# Mutating an antibody against a RelE/ParE family toxin

## The starting design

The starting design is an antibody Fv directed at a type II toxin-antitoxin system RelE/ParE family toxin from Flavobacterium.

Target: MVDNRILVWDKLAFDQLKEMYDSLKMGGNLSYANRIKNSVLKTTKELLDNPYIFEQDRFKYDNDGSFRAFVKFKYREAYKITETQIRILRVRHTSREPIEY

Starting design: VH: QVQLVQSGAEVKKPGSSVKVSCKASGGSIIYHAYSWVRQAPGQGLEWMGWIFHILGQSNYAQKFQGRVIITADESSNTAYMELNSLKSEDTAVYYCAKDIDYDEDTGSIILHGAMDIWGQGTMVTVSS VL: DIVLTQTPLSLPVSLGDQASISCRSSQSYLSSDGYSYVHWYLQKPGQSPKLLIYKDSNRASGVPDRFSGSGSGTDFTLKISRVEAEDLGVYFCSQSIPWKTTTFGAGTKLELK

The predicted pose of the binder on its target:
């Protein structure tokens, strides 16, 4: 069976998603916070069908082409494609100084 | 320690609906996965579905698809299970339970389907 | 659509005995991480189930090491090395497909002879 990948969140990425959601709620608009979170999650789920649709992650040291990233509403999500998984590695606001990893 | 406290027993007529609540304390309901399991008198355990609210994900057992709605409410820190079109065979104790959702071996969030913290159960009796 | 068959349905023991409970799945399941995601629970009369073993062989917090889980393919076993009075009750096996479904066996009653 081809394309048996599952979506896997690294603990760091999951914690960053929580921080994103909590920060957006503190900005005072719960509806906006949910819209941003749901948009990021929707794009993340679509990777299962189209894992290579986004460009290589320019902040990944020695990238073999399996590390990808996308931006949604000023949040950058970095992920890795393997034979069995789409692994979510980071979720960070684009205004933060990028850290090579 | 997370604790789960469920709503009280209910008596329902066939064709009606029931909504059982499960309030968490010692942790936020939206950051973990929660399952609902029922047990008819003298019978075994039957998994109904799960919700992982922060991820916007849920899944139901095929048997209950279309009759069960599992939700969570952040402000009240409470999960809910609603079962519609009740029949006498829906008479059971209904449990909520927190799933294991962290995998130490990989450092990843993985919904194991193992339930490590259980509510006390809610008896729902369906009789005419 | 995994169906779990537990044997025996009733297991009479004396305190201090070894006990072995079998769980057979209708089809083999192996996650990409190499585990079958078989879990074991104890339910004492009038109580909620208590997790004993998860993800094949991991003991849950606070569970004594006299409980062990093993198996592969379609055949899984819970062993109790020395049965104590507090171990009496109904044991359920469970198998999960991570992020998807969970099923339970019908139960095995561990009771005194």
């Amino acid at each position: 069976m081809v394309d048996n990948r599952i979506l896997v969140w690294d603990k760091l990425a999951f914690d960053q998603l929580k921080e994103m959601y909590d920060s957006l709620k503190m900005g005072g608009n719960l509806s906006y916070a949910n819209r941003i979170k749901n948009s990021v999650l929707k794009t993340t789920k679509e990777l299962l069908d189209n894992p290579y649709i986004f460009e290589q992650d320019r902040f990944k040291y020695d990238n073999d082409g399996s590390f990808r990233a996308f931006v949604k509403f000023k949040y950058r999500e970095a992920y890795k494609i393997t034979e069995t998984q789409i692994r979510i590695l980071r979720v960070r606001h684009t205004s933060r100084e990028p850290i090579e990893y | 320690q997370v604790q789960l406290v469920q709503s009280g027993a209910e008596v329902k007529k066939p064709g009606s609906s029931v909504k059982v609540s499960c309030k968490a304390s010692g942790g936020s309901i939206i950051y973990h996965a929660y399952s609902w399991v029922r047990q008819a008198p003298g019978q075994g355990l039957e998994w109904m579905g799960w919700i992982f609210h922060i991820l916007g994900q849920s899944n139901y057992a095929q048997k209950f698809q279309g009759r069960v709605i599992i939700t969570a409410d952040e402000s009240s820190n409470t999960a809910y299970m609603e079962l519609n079109s009740l029949k006498s065979e829906d008479t059971a104790v209904y449990y909520c339970a927190k799933d294991i959702d962290y995998d130490e071996d990989t450092g990843s969030i993985i919904l194991h389907g193992a339930m490590d913290i259980w509510g006390q159960g809610t008896m729902v009796t369906v009789s005419s | 659509d995994i169906v779990l068959t537990q044997t025996p349905l009733s297991l009479p023991v004396s305190l201090g005995d070894q006990a072995s409970i079998s769980c057979r799945s209708s089809q083999s399941y192996l996650s990409s991480d190499g585990y079958s995601y078989v879990h074991w629970y104890l339910q004492k009369p009038g109580q909620s189930p208590k997790l004993l073993i998860y993800k094949d062989s991991n003991r849950a917090s606070g569970v004594p090491d006299r409980f062990s889980g093993s198996g592969s393919g379609t055949d899984f076993t819970l062993k109790i090395s020395r049965v104590e009075a507090e171990d009496l009750g109904v044991y359920f096996c469970s198998q999960s497909i991570p992020w998807k479904t969970t099923t339970f066996g019908a139960g095995t009653k561990l009771e005194l002879k």

All structures and binding effects here are predicted by computer, not measured at the bench. Numbering runs sequentially along each chain. Antibody residues are labelled heavy or light, and all others belong to the target.

The heavy chain does most of the touching. In CDR-H3, heavy G107 and I109 form backbone-to-backbone hydrogen bonds with target K11 and W9, where a strand gives way to a helix. In CDR-H2, heavy F52, I54 and L55 gather around target F14. Farther along that helix, heavy Y31 hydrogen-bonds to D22, while framework residue heavy E74 bonds to Y21 and forms a salt bridge with K25.

Each variant is built on and compared with the current lead, initially this design.

## Heavy S108->R and H112->N

Heavy S108 hydrogen-bonds to target R87, and heavy H112 makes no lasting contact. The pair is predicted to be neutral and is not kept. The arginine lies against V8 and forms a salt bridge with D10, but its closeness to positively charged R87 may cancel that gain.

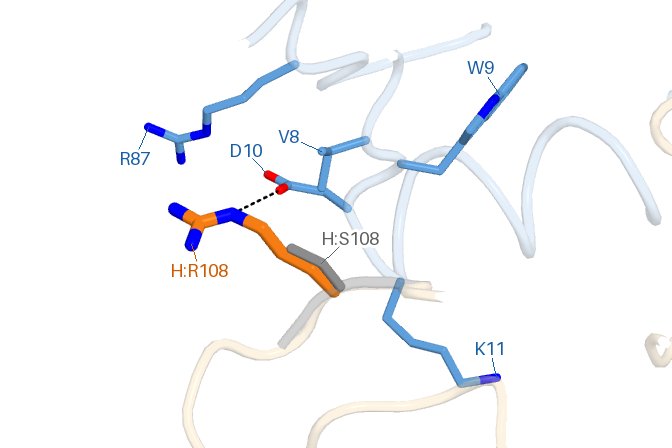
Heavy S108->R near target V8, D10 and R87, with the old side chain gray, the new one orange and target residues blue. These views use one predicted model apiece and draw its polar contacts as dashes; some don't hold up in repeat predictions, and the text doesn't count them.

## Heavy I30->L, I54->L, L55->I and S108->T

Heavy I30 rests on target Y21, heavy I54 on F14, Y21 and K37, and heavy L55 on W9 and F14, while heavy S108 bonds to R87. The modelled interaction gets weaker. Heavy L30 only grazes the target, heavy L54 trades side-chain contact with K37 for K18, and heavy I55 loses W9. Heavy T108 moves to V8 and W9. Leucine and isoleucine differ only in branching, so poorer shape matching is a plausible cause.

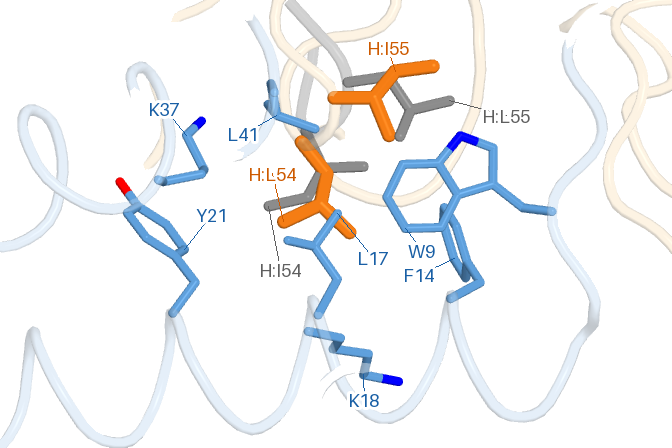
Heavy I54->L and L55->I among target W9, F14, K18, Y21 and K37.

## Heavy Y31->N, Q57->W and I109->M, light S32->I

Heavy Y31 touches target K18 and bonds to D22, heavy Q57 meets K45, heavy I109 covers W9 and F14, and light S32 brushes I6. The set is predicted to be harmless, but the lead stays. The D22 bond disappears, heavy W57 turns to L7, heavy M109 adds K11, and light I32 reaches T84 and Q85. Gains and losses may balance.

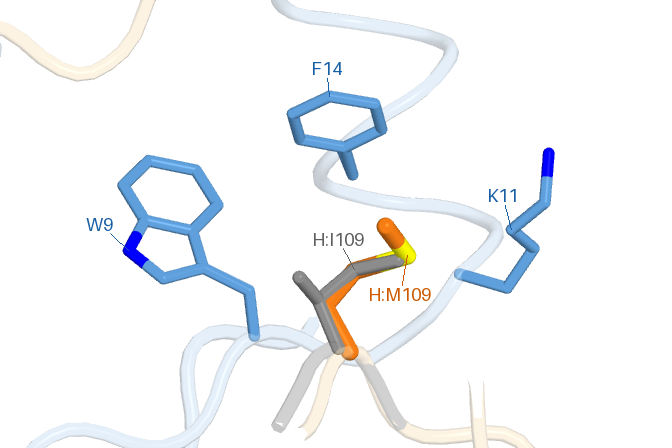
Heavy I109->M beside target W9, K11 and F14.

## Heavy Y102->V and I109->L

Heavy Y102 leans on target K11, and heavy I109 on W9 and F14. These mutations are predicted to be deleterious. Heavy L109 keeps the same partners, but heavy V102 no longer reaches K11. A ring can lie along lysine's hydrocarbon stem, and losing that contact may be the cost.

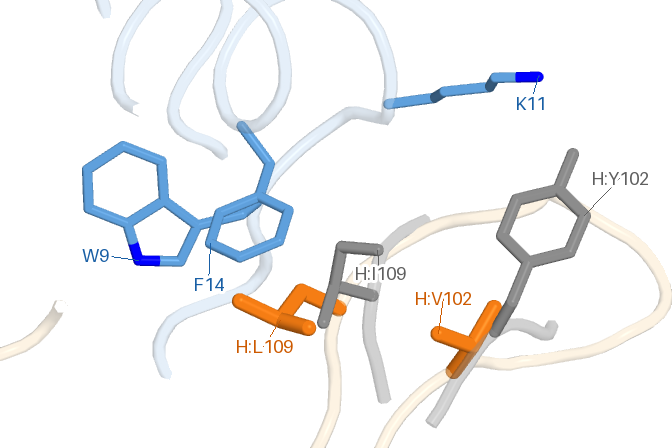
Heavy I109->L and Y102->V with target W9, K11 and F14.

## Heavy F52->L, L55->I and T106->S, light I97->L

Heavy F52 and L55 both touch target F14, the latter also W9. Heavy T106 skims R87, and light I97 has no regular partner. The combination is predicted to be harmful. Heavy L52 still meets F14, while heavy I55 again loses W9, now gaining L41. Poorer packing around these target rings is a likely contributor.

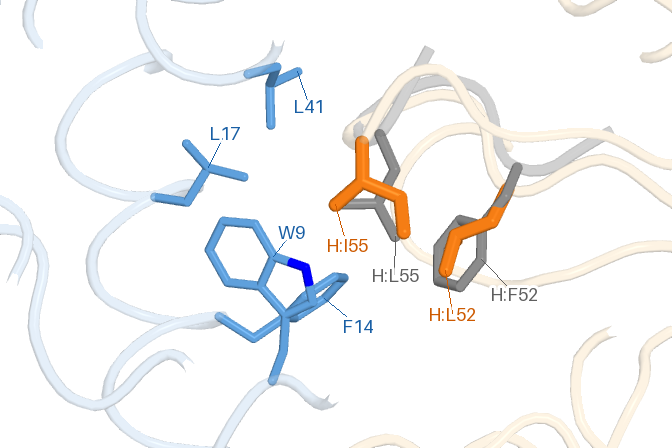
Heavy L55->I and F52->L near target W9, F14 and L41.

## Heavy I54->V and S108->M

Heavy I54 spans target F14, Y21 and K37, and heavy S108 bonds to R87. The modelled interaction is about unchanged, so neither mutation is kept. The shorter valine gives up Y21, while methionine settles against V8 and R87 and heavy I109 gains K11. Extra packing at the strand may offset the loss at the helix.

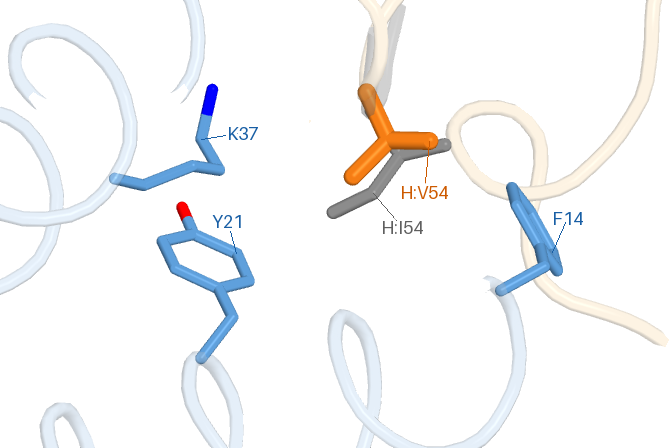
Heavy I54->V with target F14, Y21 and K37.

## Heavy F52->Y, I54->L, G107->R and S108->D

Heavy F52 and I54 share target F14, with heavy I54 also touching Y21 and K37. Heavy G107 bonds to the K11 backbone and heavy S108 to R87. This variant is predicted to be deleterious. Heavy Y52 and R107 keep the old contacts, but heavy L54 again slips from K37 toward K18. Heavy D108 forms a salt bridge with R87 while approaching negative D10, so either charge at this position seems to meet both attraction and repulsion.

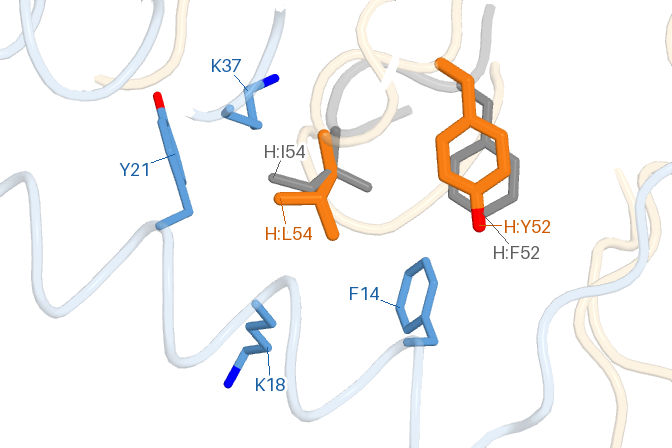
Heavy I54->L and F52->Y with target F14, K18, Y21 and K37.

## Heavy S108->L, light W99->N

Heavy S108 has its bond to target R87, and light W99 just brushes L7. The modelled interaction gets stronger, and this variant becomes the current lead. Heavy L108 lies against V8 and D10, heavy I109 gains K11, and light N99 sits loosely by I6, L7 and V8. Leucine may cover the strand without the conflict a charge brings, though the two mutations' effects cannot be separated.

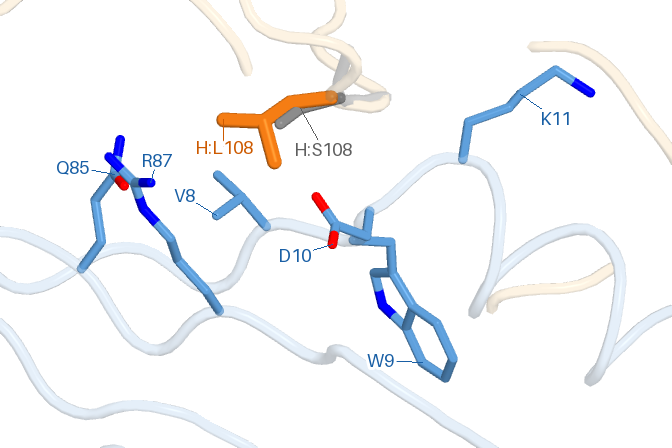
Heavy S108->L beside target V8, D10 and R87.

## Heavy I54->F, L108->T and H112->G, light V38->L

Heavy I54 contacts target F14, Y21 and K37, and heavy L108 contacts V8 and D10. Heavy H112 and light V38 have no stable partners. The set is predicted to be beneficial, and all four mutations pass into the new lead.

Heavy F54 keeps the old partners and adds L17 and K18, while heavy T108 rests on V8 and W9. Elsewhere, heavy Y31 gains F14, the heavy L55 backbone bonds to K45, and light S32 bonds to T84. A broad ring filling the space between helical side chains is an appealing explanation, but it is not tested alone.

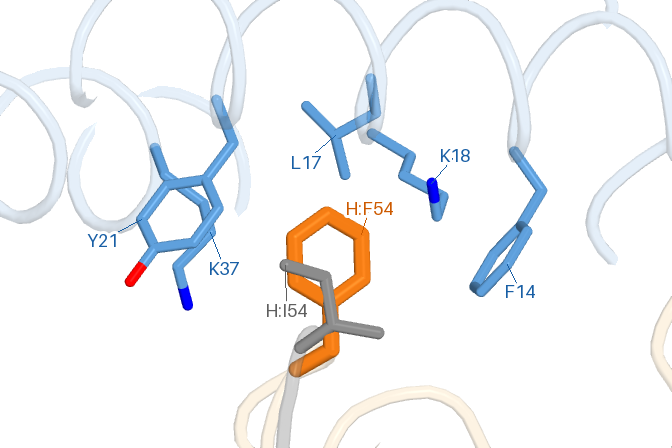
Heavy I54->F among target F14, L17, K18, Y21 and K37.

## Heavy T108->S and I109->Y

Heavy T108 touches target V8 and W9, and heavy I109 touches W9 and F14. The pair is predicted to be neutral and is left behind. Serine makes only glancing contacts. Tyrosine stops packing against W9 but keeps F14 and the backbone bond to W9, which may matter more than exact side-chain shape.

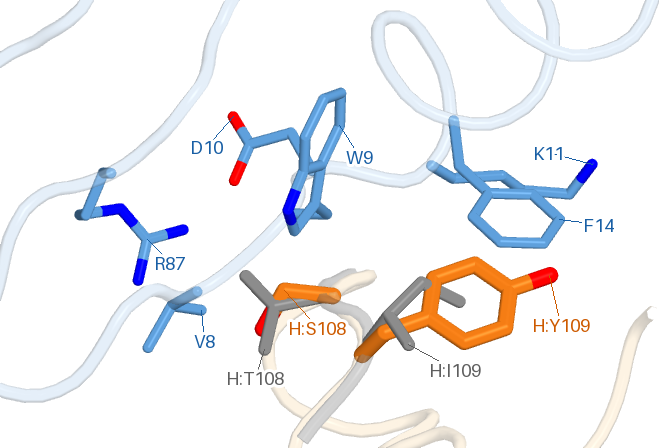
Heavy I109->Y and T108->S near target V8, W9 and F14.

## Heavy Y31->W, F54->L and I110->Q, light P98->T

Heavy Y31 meets target F14, K18 and D22, and heavy F54 fills the space from F14 to K37. Heavy I110 rests on I6, which light P98 grazes. Together the mutations are predicted to be harmful. Heavy W31 spreads onto L17 and Y21 but loses the D22 bond. Heavy L54 gains L41 but gives up L17, K18 and Y21, and neither heavy Q110 nor light T98 holds I6. Heavy E74 also switches from K25 to K37. The lost hydrophobic packing probably outweighs tryptophan's gains.

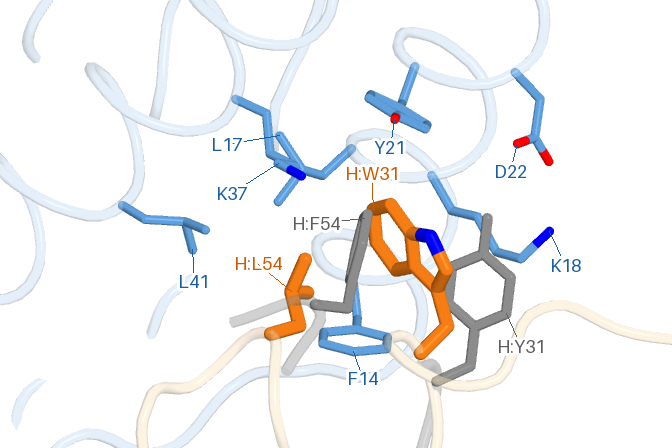
Heavy F54->L and Y31->W with target F14, L17, K18, Y21 and D22.

## Heavy I30->L and Y31->H

Heavy I30 now only skims target Y21, while heavy Y31 touches F14 and K18 and bonds to D22. The changes are predicted to be harmless, and the lead stands. Heavy L30 drifts out of contact, and heavy H31 keeps F14 and K18 without D22. As with asparagine earlier, the result suggests this hydrogen bond is dispensable.

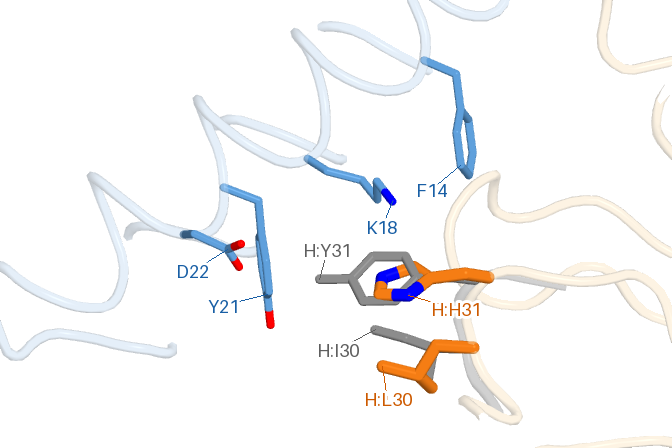
Heavy Y31->H and I30->L near target F14, K18, Y21 and D22.

## Heavy F52->W, F54->M, Y102->L and G107->L

Heavy F52 touches target F14, heavy F54 spans F14 to K37, and heavy Y102 and G107 engage K11. The modelled interaction weakens. The new side chains keep the same packing partners, and heavy L107 adds packing against K11. However, backbone bonds vanish between heavy position 54 and K37, and between heavy L55 and G56 and K45, while heavy H53 gains one to K37. A shifted CDR-H2 may be responsible.

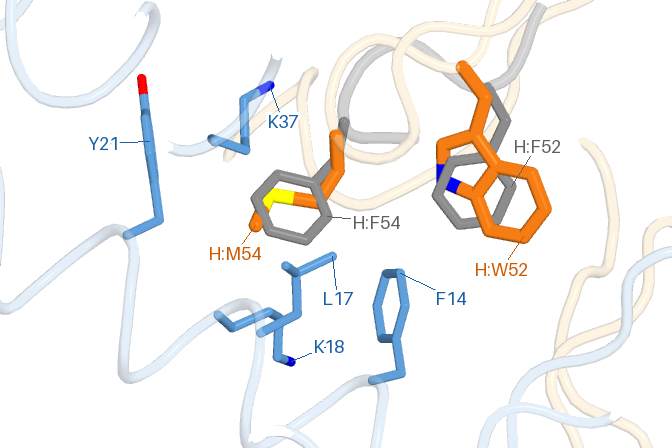
Heavy F54->M and F52->W among target F14, L17, K18, Y21 and K37.

## Heavy Y102->W, light P98->R

Heavy Y102 lies along target K11, and light P98 brushes I6. This pair is predicted to be neutral and is not adopted. Tryptophan preserves the K11 contact, consistent with a preference for a ring there. Arginine reaches I6 and V8, but the added contact brings no net predicted gain.

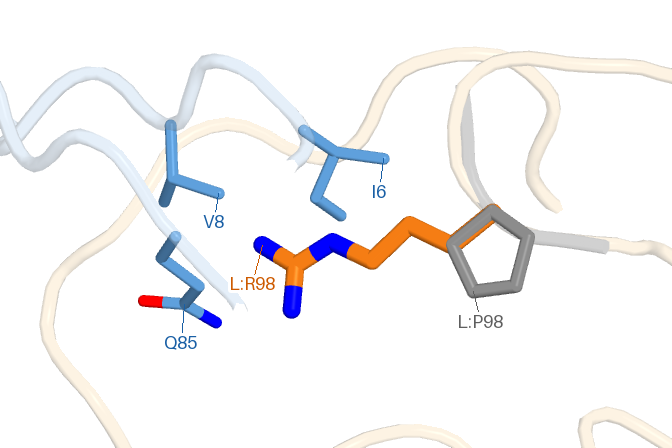
Light P98->R beside target I6, V8 and Q85.

## Heavy I30->V, light S32->D

Heavy I30 grazes target Y21, and light S32 touches and hydrogen-bonds to T84. The modelled interaction holds level, leaving the lead in place. Valine loses an already marginal contact, and aspartate keeps the T84 bond, so a small polar residue seems sufficient there.

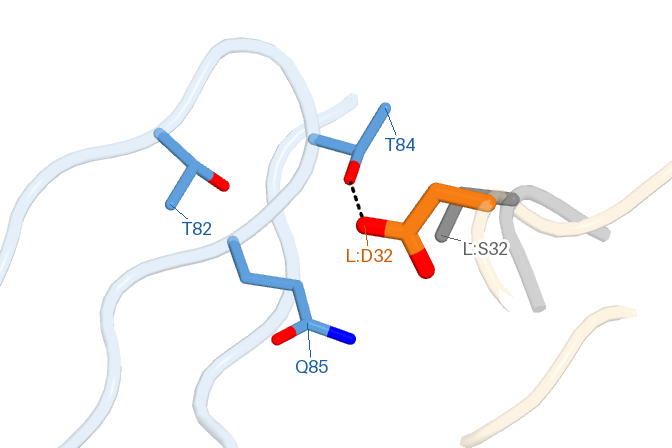
Light S32->D near target T82, T84 and Q85.

## Heavy F54->L, D99->N and T108->S, light N99->W

Heavy F54 spans target F14 to K37, heavy D99 has no regular target partner, and heavy T108 rests on V8 and W9. Light N99 bonds to the L7 backbone in the current lead. The set is predicted to be deleterious. Heavy S108 returns to R87, and light W99 keeps the L7 bond and adds I6. Heavy L54 loses packing against L17 and K37. Every variant with leucine here fares worse, which suggests a poor fit, although other mutations always accompany it.

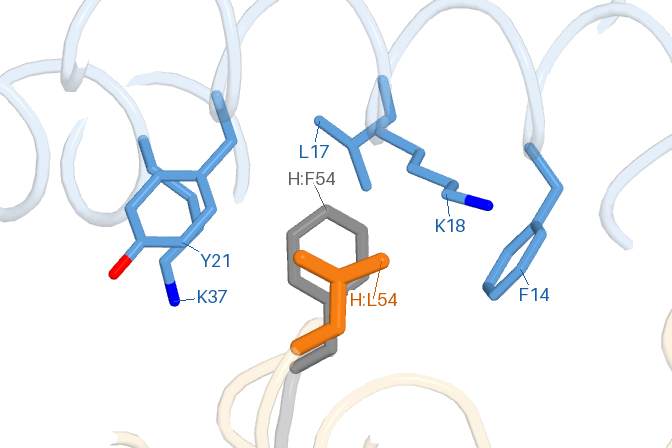
Heavy F54->L with target F14, L17, K18, Y21 and K37.

## Heavy F52->H, light P98->V

Heavy F52 sits against target F14, and light P98 skims I6. The pair is predicted to be neutral and is not kept. Both replacements retain those contacts, though light S32 loses T84. Histidine's compact, flat ring may stand in adequately for phenylalanine.

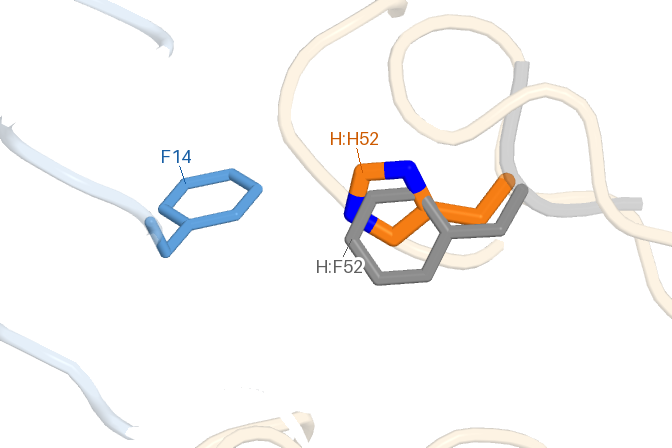
Heavy F52->H against target F14.

## The final design

The best design overall carries heavy I54->F, S108->T and H112->G with light V38->L and W99->N. It is predicted to bind better than the starting design, and its interface is modelled with confidence.

Final design: VH: QVQLVQSGAEVKKPGSSVKVSCKASGGSIIYHAYSWVRQAPGQGLEWMGWIFHFLGQSNYAQKFQGRVIITADESSNTAYMELNSLKSEDTAVYYCAKDIDYDEDTGTIILGGAMDIWGQGTMVTVSS VL: DIVLTQTPLSLPVSLGDQASISCRSSQSYLSSDGYSYLHWYLQKPGQSPKLLIYKDSNRASGVPDRFSGSGSGTDFTLKISRVEAEDLGVYFCSQSIPNKTTTFGAGTKLELK

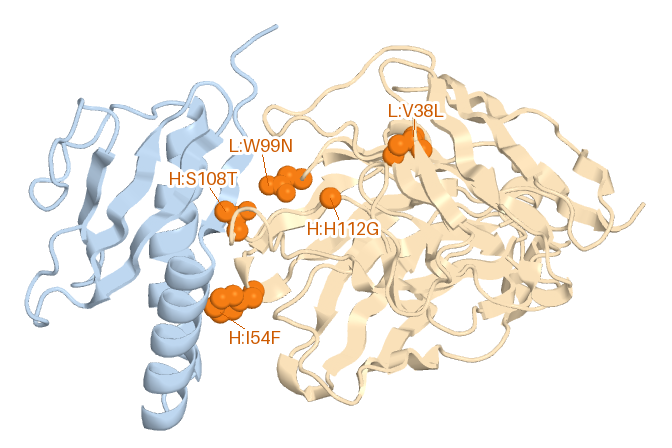
The whole final complex, with the target pale blue, the binder pale orange and side chains that differ from the start as orange spheres.

## What this target wants

The predictions favor hydrophobic cover around target F14. Phenylalanine at heavy 54 reaches F14, L17, K18, Y21 and K37, supported by a compact ring at heavy 52 and leucine at heavy 55. Backbone bonds tie this loop to K37 and K45.

Along the target strand, they favor keeping the backbone bonds from heavy 107 and 109, with glycine at 107, a bulky hydrophobic residue at 109 and a ring at heavy 102 against K11. Uncharged leucine or threonine suits heavy 108, where a charge faces both D10 and R87. At the edges, the final design pairs heavy E74 with Y21 and K25, heavy I110 with I6, light S32 with T84 and light N99 with L7, while heavy 30 and 31 allow some variation.

The changes to avoid, on these predictions, are leucine or methionine at heavy 54, isoleucine at heavy 55, an aliphatic residue at heavy 102 and a large side chain at heavy 107. Each appears only alongside other mutations, so these warnings remain inferences.